Q: The target is the outer membrane chaperone Skp from Nonlabens: MKQVRNLIAAIALVFAGSTAVNAQATPSKVCHVASQELVEALPDAIAAEKQLKKLAKNYDTKLAEMDREIQTRFQNAQREAPNKTDEENERVRTEILQGQEKLQDYYQKSQEAMAQKRVDLLKPLYQKVKDAIFKVARAKGFDYVLDSTTGTGIIMADGYDLTPDVKAELGIK

The starting minibinder is: MSEKRRKLLEKLWELYPHLVKAFYEFREAKDDDDDDDDDDDDDDKEVALMILMKLMEILRKQMVDLLFGDPDD

The two are predicted to dock like this:
Amino acid sequence: MKQVRNLIAAIALVFAGSTAVNAQATPSKVCHVASQELVEALPDAIAAEKQLKKLAKNYDTKLAEMDREIQTRFQNAQREAPNKTDEENERVRTEILQGQEKLQDYYQKSQEAMAQKRVDLLKPLYQKVKDAIFKVARAKGFDYVLDSTTGTGIIMADGYDLTPDVKAELGIK
Amino acid sequence: MSEKRRKLLEKLWELYPHLVKAFYEFREAKDDDDDDDDDDDDDDKEVALMILMKLMEILRKQMVDLLFGDPDD
């Protein structure tokens, strides 16, 4: 009785020890997501691109108008210069140079405004997708989400594709 | 007043509107190329547009200098 009880206790300790060793951290759960596909599918991303194209066209229209005005002033100055005094021609020269500086300044400002507008429109969309990825991945118990759009970070893509789940969360499809 | 200066001005005046037209046509054309992948063509196009804008600036300034500048400079 006593030897059998001790043998049973020893066997239980071996099994308990085996389960304790196997109770070490489980492998991390990894999935992948096509994050750029998610951003590009957002209705707001499509609208942002259209808004940027419209803004660019508006700047180009104004720049072309300013250029035509400078060309017209130059053509008039060329016609009138032989009939004007040196003082009058210097005044016209200064006006044309000021118009050229205004054109160049407007071009630089338009480029800066376009860059800033792109950031303002796209940054919240990338954040929205990132938040949706985080929420969905956490709810499904994933520890890591690989961005499959990079191509350099994934050699084999047989793992779980989170993209359809994130699309559902974002209300696209 | 120089004949040489006047002829150069006439040539630049003839060239400048074509350069302006080329700039805006080239800028608009980037919207029609959907088939390009992740090529760096957009970076090359932006550099080309910057060069064209600089050429337009240089030509405008040179035309003013030819029209109103002193013959010595």
């Amino acid at each position: 009785m006593k030897q059998v009880r001790n043998l049973i206790a020893a066997i239980a300790l071996v099994f308990a020890g085996s389960t304790a060793v196997n109770a070490q951290a489980t492998p991390s759960k990894v999935c992948h997501v096509a994050s750029q596909e998610l951003v590009e599918a957002l209705p707001d991303a499509i609208a942002a691109e259209k808004q940027l194209k419209k803004l660019a066209k508006n700047y180009d229209t104004k720049l072309a108008e300013m250029d035509r005005e400078i060309q017209t002033r130059f053509q008039n100055a060329q016609r009138e210069a032989p009939n004007k005094t040196d003082e009058e021609n210097e005044r016209v020269r200064t006006e044309i140079l000021q118009g050229q500086e205004k054109l160049q300044d407007y071009y630089q400002k338009s480029q800066e405004a376009m860059a800033q507008k792109r950031v303002d429109l796209l940054k919240p969309l990338y954040q929205k997708v990132k938040d949706a990825i985080f929420k969905v991945a956490r709810a499904k118990g994933f520890d890591y989400v690989l961005d499959s759009t990079t191509g350099t970070g994934i050699i084999m893509a047989d793992g779980y594709d989170l993209t359809p789940d994130v699309k559902a969360e974002l209300g696209i499809k | 007043m120089s004949e040489k200066r006047r002829k150069l001005l006439e040539k630049l005046w003839e060239l400048y509107p074509h350069l302006v037209k080329a700039f805006y046509e080239f800028r608009e054309a980037k919207d029609d190329d959907d088939d390009d992948d992740d090529d760096d063509d957009d970076d090359d196009k932006e550099v080309a547009l910057m060069i064209l804008m600089k050429l337009m600036e240089i030509l405008r300034k040179q035309m003013v200098d030819l029209l109103f500048g002193d013959p010595d400079d």

All structures and binding outcomes here are computed predictions, not measurements.

The first round mutates the binder with Arg60→His/Lys61→Arg/Leu67→Tyr. Arg60 pairs with target Asp67 and contacts Gln100, Lys61 grazes Gln100, and Leu67 rests on target Phe74, Ala77 and Gln78. Does predicted binding improve or worsen?

A: It worsens sharply, leaving no reliable pose. Losing the salt bridge or crowding in tyrosine might be responsible, but the mutations can't be separated.

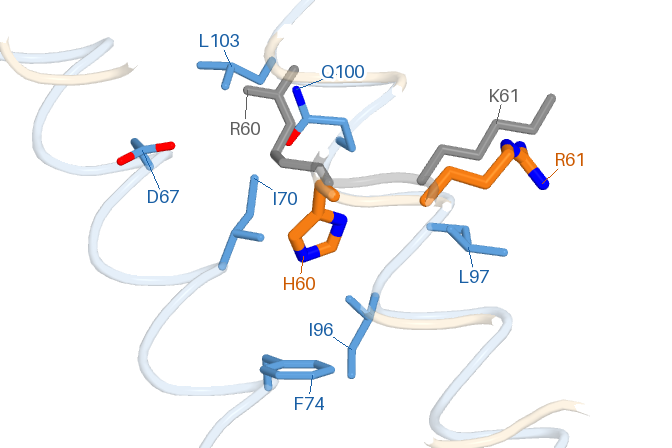
Arg60→His/Lys61→Arg near target Asp67 and Gln100, with old side chains gray, new ones orange and target residues blue. In every panel, a dashed line is a polar contact in that particular model; a bond that most other predictions lack is treated as absent in the text.

Q: Next is Val20→Ile/Lys30→Leu/Phe68→Tyr. Val20 touches target Asp67, Lys30 has no steady partner, and Phe68 lies against target Asn89, Val92, Arg93 and Ile96. Is the binder predicted to attach better?

A: No, about as before. Ile20 adds target Gln71 while Tyr68 gives up Val92 and Ile96, possibly an even trade. The parent sequence stays.

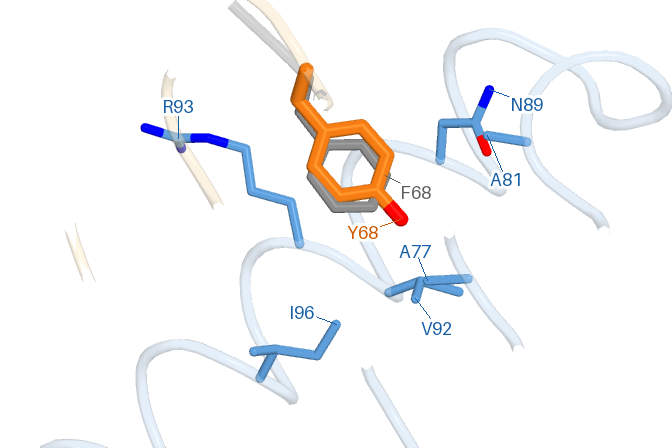
Phe68→Tyr beside target Asn89, Val92, Arg93 and Ile96.

Q: Binder Val64 sits against target Phe74, Arg93 and Leu97. Is Val64→Trp an upgrade?

A: No, a large predicted downgrade, with no trustworthy pose. The indole ring is probably too big for the space valine fills.

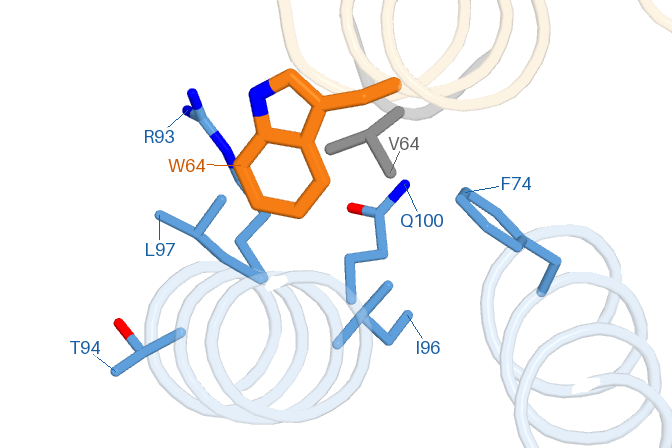
Val64→Trp among target Phe74, Arg93 and Leu97.

Q: What about Tyr16→Phe/Val20→Leu/Met53→Lys/Phe68→Tyr? On the target, Tyr16 hydrogen-bonds to Asp67 and touches Gln71, Val20 meets Asp67, Met53 meets Tyr107, and Phe68 covers the patch around Val92.

A: Predicted binding worsens greatly, and the complex can't be placed confidently. Removing Tyr16's hydroxyl or putting a charge against target Tyr107 could contribute.

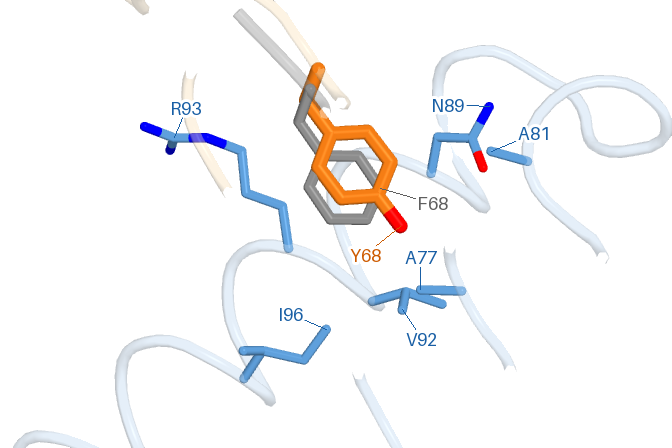
Phe68→Tyr near target Asn89, Val92 and Arg93.

Q: Binder Pro17 only brushes target Gln71. Does the binder attach better after Pro17→Gln?

A: Yes, it is predicted to, and this becomes the parent sequence. Gln17 hydrogen-bonds to target Gln71, and binder Arg60 gains a bond to target Gln104. Removing a proline may also steady the first helix.

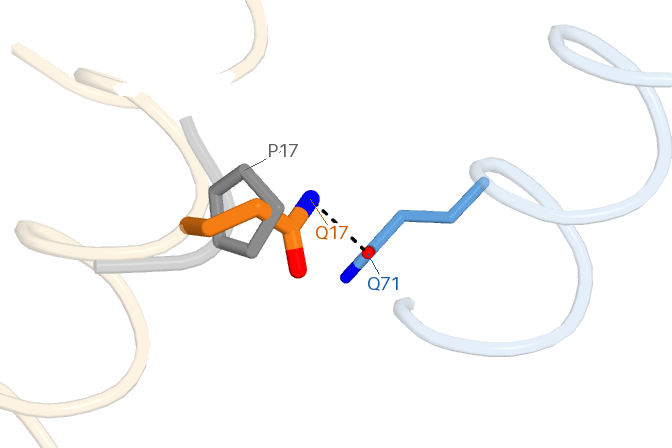
Pro17→Gln beside target Gln71.

Q: Binder Met63 leans on target Phe74. Is Met63→Gln an upgrade?

A: No, a predicted downgrade. Gln63 still reaches target Phe74, but binder Trp13 loses that ring. A polar amide probably suits this hydrophobic cluster less well.

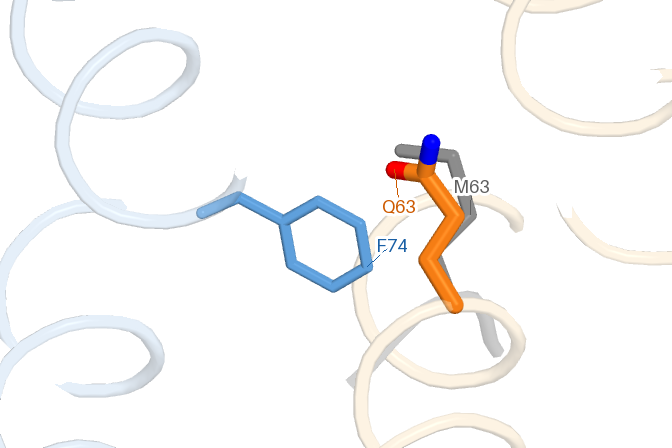
Met63→Gln against target Phe74.

Q: Now Tyr24→Phe/Asp31→Arg/Asp34→Ala. Tyr24 covers target Asp60, Leu63 and Ala64, bonding to Ala64's backbone. Asp31 has a backbone hydrogen bond with target Lys53, and Asp34 has no steady contact. Better or worse?

A: Predicted binding improves, and all three mutations join the parent sequence. Phe24 keeps the packing, Ala34 grazes target Glu49, and Arg31 lies along target Ala56 and Lys57, forming a salt bridge with Asp60. Less negative charge near these acidic residues plausibly helps, though the credit is shared.

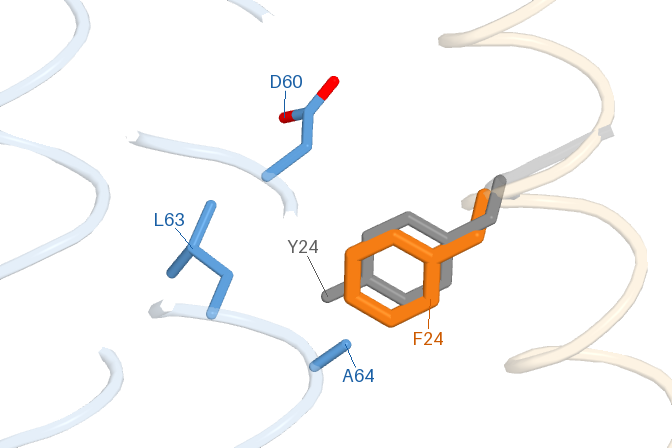
Tyr24→Phe over target Asp60, Leu63 and Ala64.

Q: Consider Gln17→Ser/Val20→Thr/Phe24→Tyr/Arg31→Lys. The old residues respectively bond to target Gln71, touch Asp67, cover Leu63 and its neighbors, and pair with Asp60. Does the binder attach better?

A: No, far less well in the prediction. Tyr24 bonds to target Leu63's backbone, but Ser17, Thr20 and Lys31 only skim the target. Losing the Gln71 bond and Asp60 salt bridge together is a likely cost.

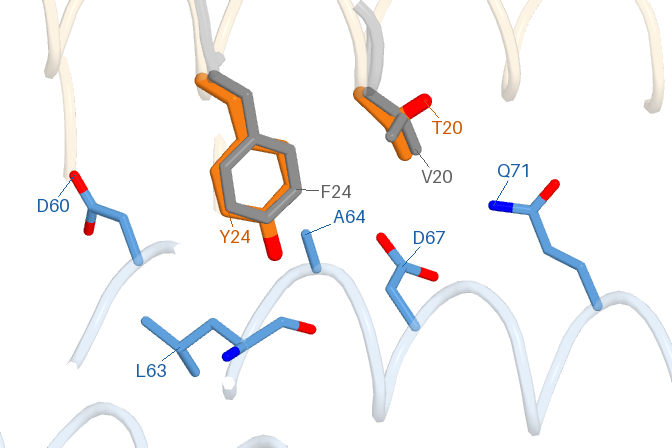
Phe24→Tyr/Val20→Thr near target Leu63, Ala64 and Asp67.

Q: Is Tyr16→Asn/Phe24→Met/Arg31→Asn/Arg60→Tyr an upgrade? Tyr16 bonds to target Asp67, Phe24 and Arg31 both engage target Asp60, and binder Arg60 now rests on target Gln100.

A: No, a predicted downgrade. Tyr60 bonds to target Asp67 and reaches Ile70, but Asn16 loses steady contact, and Met24 and Asn31 both leave target Asp60. Those first-helix losses probably outweigh the gain.

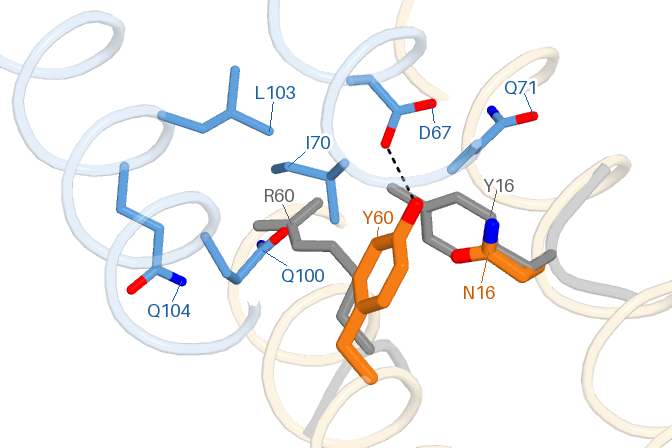
Arg60→Tyr/Tyr16→Asn around target Asp67, Ile70 and Gln100.

Q: Binder Met56 lies just within reach of target Asp67. Does Met56→Arg improve or worsen binding?

A: It worsens predicted binding greatly, despite a new salt bridge with target Asp67. The contacts don't explain this. One possibility is an unfavorable second positive charge close to binder Arg60.

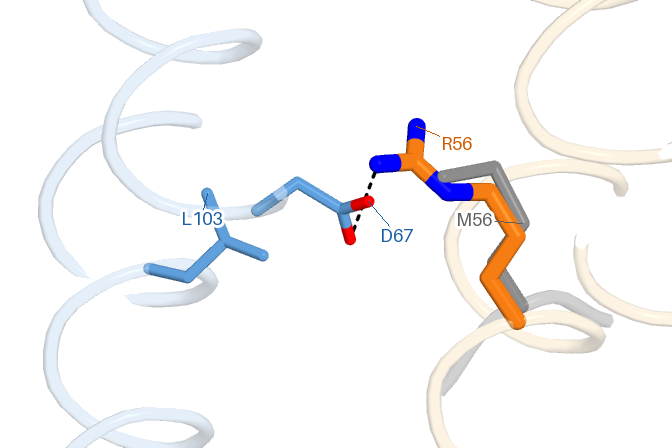
Met56→Arg near target Asp67 and Leu103.

Q: Then comes Phe24→Met/Asp37→Ser/Arg60→Lys. Phe24 covers target Asp60, Leu63 and Ala64, Asp37 sits near the like-charged target Glu40, and Arg60 touches target Gln100. Does the binder attach better?

A: No, it is expected to attach less well. Ser37 removes the repulsion and Lys60 pairs with target Asp67, but Met24 retains only Ala64, and binder Val20 loses its contact. Thinner packing may be the cause.

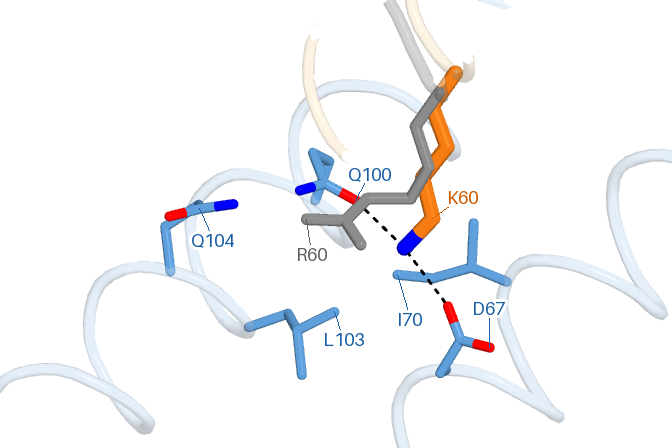
Arg60→Lys near target Asp67, Ile70 and Gln100.

Q: Is Asp32→Ile/Leu49→Ala/Phe68→Asp an upgrade? Asp32 has no steady partner, Leu49 grazes target Tyr107, and Phe68 spans target Asn89, Val92, Arg93 and Ile96.

A: No, more of a predicted sidegrade, so it isn't kept. Asp68 trades the packing for a salt bridge with target Arg93, which may compensate. Ile32 and Ala49 add no contacts.

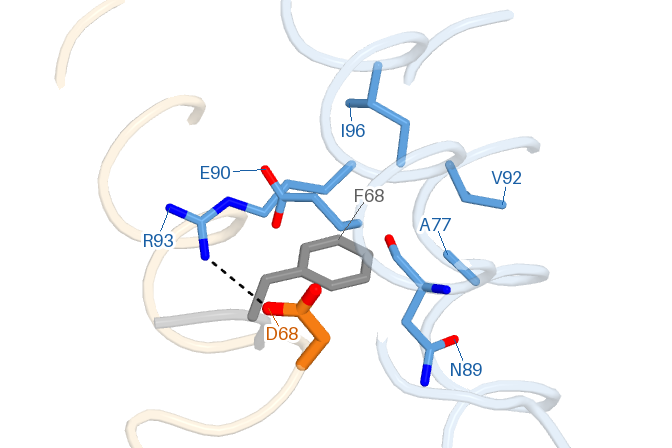
Phe68→Asp beside target Arg93.

Q: With Phe68 still on that patch, does Phe68→Tyr alone improve or worsen binding?

A: Neither; the prediction looks neutral, and phenylalanine stays. Tyr68 keeps target Asn89 and Arg93 but loses Val92 and Ile96, suggesting those contacts are dispensable.

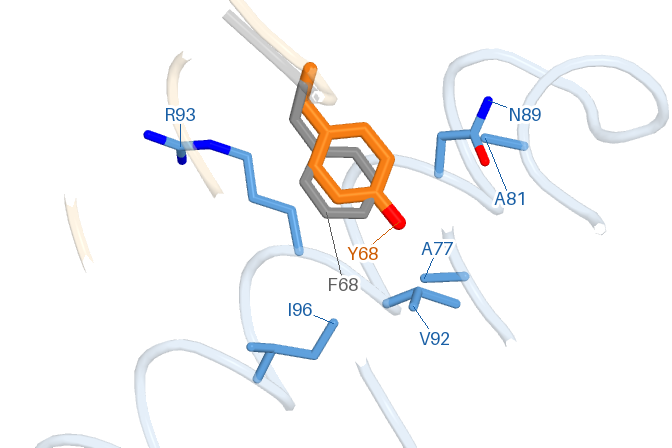
Phe68→Tyr by target Asn89, Val92, Arg93 and Ile96.

Q: Next is Lys11→Glu/Phe26→Val/Glu57→Lys/Arg60→Leu. Lys11 and Phe26 make no steady target contact, Glu57 bonds to target Gln104, and Arg60 rests on target Gln100. Does the binder attach better?

A: Yes, in the prediction, and all four mutations enter the parent sequence. Binder Lys57 pairs with target Glu101 and lies along Gln100 and Gln104, while Leu60 nestles against target Ile70, Ile96 and Gln100. Glu11 and Val26 still lack partners. Matching charge and hydrophobic packing probably help, though neither is isolated.

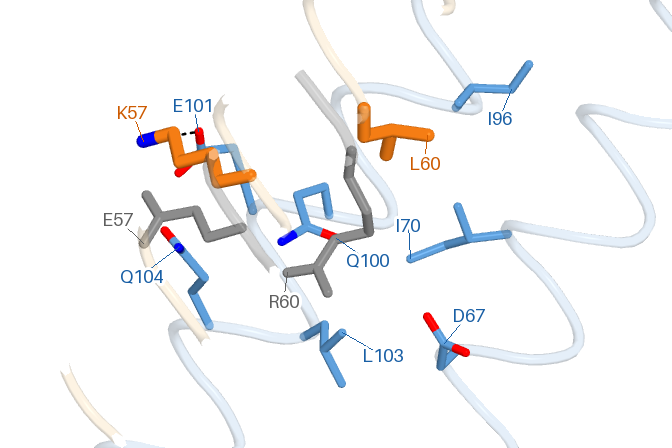
Arg60→Leu/Glu57→Lys near target Ile70, Ile96, Gln100 and Glu101.

Q: Is Phe23→Trp/Arg27→Lys/Glu46→Arg/Asp65→Glu an upgrade? Phe23 and Arg27 touch target Tyr107, Arg27 also pairs with target Asp60, Glu46 bonds to target Gln111, and Asp65 pairs with target Arg93.

A: No, a predicted downgrade. Both salt bridges survive and Trp23 adds target Leu63, but Lys27 leaves Tyr107 and Arg46 loses Gln111. Binder Gln17's bond and Arg31's packing also disappear, hinting that the first helix sits less snugly.

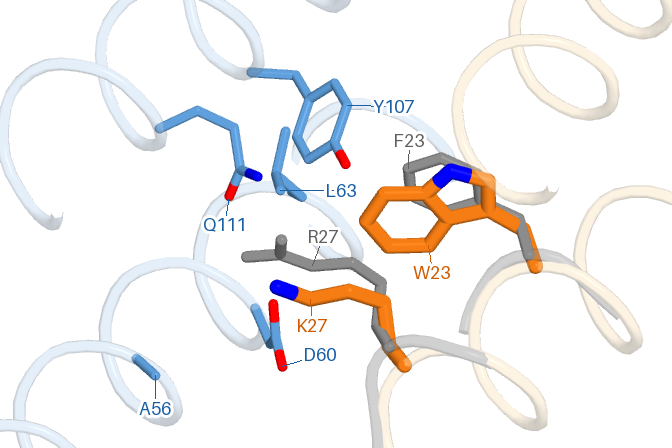
Arg27→Lys/Phe23→Trp near target Asp60, Leu63 and Tyr107.

Q: What does Phe24→Tyr/Met56→Thr/Lys57→Met/Leu67→Arg do? On the target, Phe24 covers Asp60, Leu63 and Ala64, Met56 skims Asp67, Gln100 and Leu103, Lys57 pairs with Glu101, and Leu67 rests on Phe74, Ala77 and Gln78.

A: Predicted binding looks unchanged, and the parent sequence stays. Tyr24 hydrogen-bonds around target Leu63, Ala64 and Asp67, Thr56 to Gln100, and Arg67 to Gln78's backbone. These gains may offset losing the Glu101 salt bridge and the bonds from binder Tyr16 and Gln17.

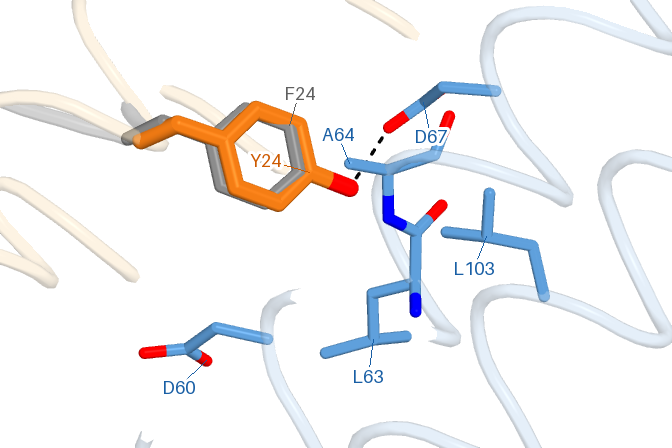
Phe24→Tyr beside target Leu63, Ala64 and Asp67.

Q: Take Val20→Ile/Met56→Arg/Leu60→Thr/Phe68→Tyr. Val20 touches target Asp67, Met56 grazes it, Leu60 meets target Ile70, Ile96 and Gln100, and Phe68 covers target Ala77, Asn89, Val92 and Arg93. Does the binder attach better?

A: No, about as before in the prediction, so nothing is kept. Ile20 adds target Gln71, Tyr68 reaches Ala81, and Thr60 swaps the isoleucine contacts for a bond to Gln100. Arg56 again pairs with target Asp67, perhaps tolerated now because binder Arg60 is gone.

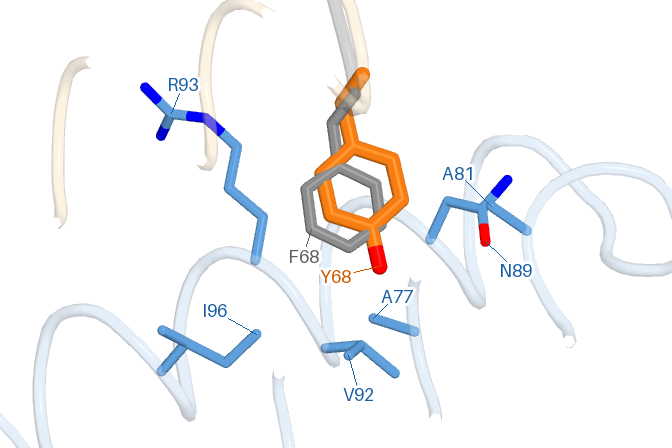
Phe68→Tyr near target Ala81, Asn89, Val92 and Arg93.

Q: Which design is best overall?

A: The parent sequence from round fourteen, which has a confidently modelled interface and is predicted to bind far better than the start: MSEKRRKLLEELWELYQHLVKAFFEVREAKRDDADDDDDDDDDDKEVALMILMKLMKILLKQMVDLLFGDPDD

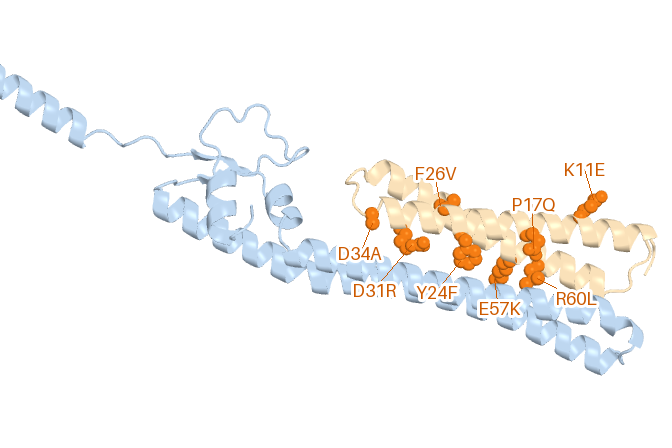
The whole final complex, with the target pale blue, the binder pale orange and side chains that differ from the start as orange spheres.

Q: What does this target want from a binder?

A: The predictions favor hydrophobic side chains around target Phe74, supplied by binder Leu9, Trp13, Met63, Val64 and Leu67. Avoid tryptophan at 64 and glutamine at 63. Binder Phe23 and Met53 cover target Tyr107.

Along the first helix, they favor Gln17 bonding to target Gln71 and aromatic rings at 16 and 24, near target Asp67 and Leu63. Arginines at binder 27 and 31 suit target Asp60, and binder Lys57 suits target Glu101, with Leu60 packing between the target's isoleucines. Support for these, apart from Gln17, comes from combined mutations.

Binder position 68 is forgiving, accepting tyrosine and, alongside other mutations, aspartate. Avoid adding Arg56 while binder Arg60 is present, since a new salt bridge does not guarantee better predicted binding.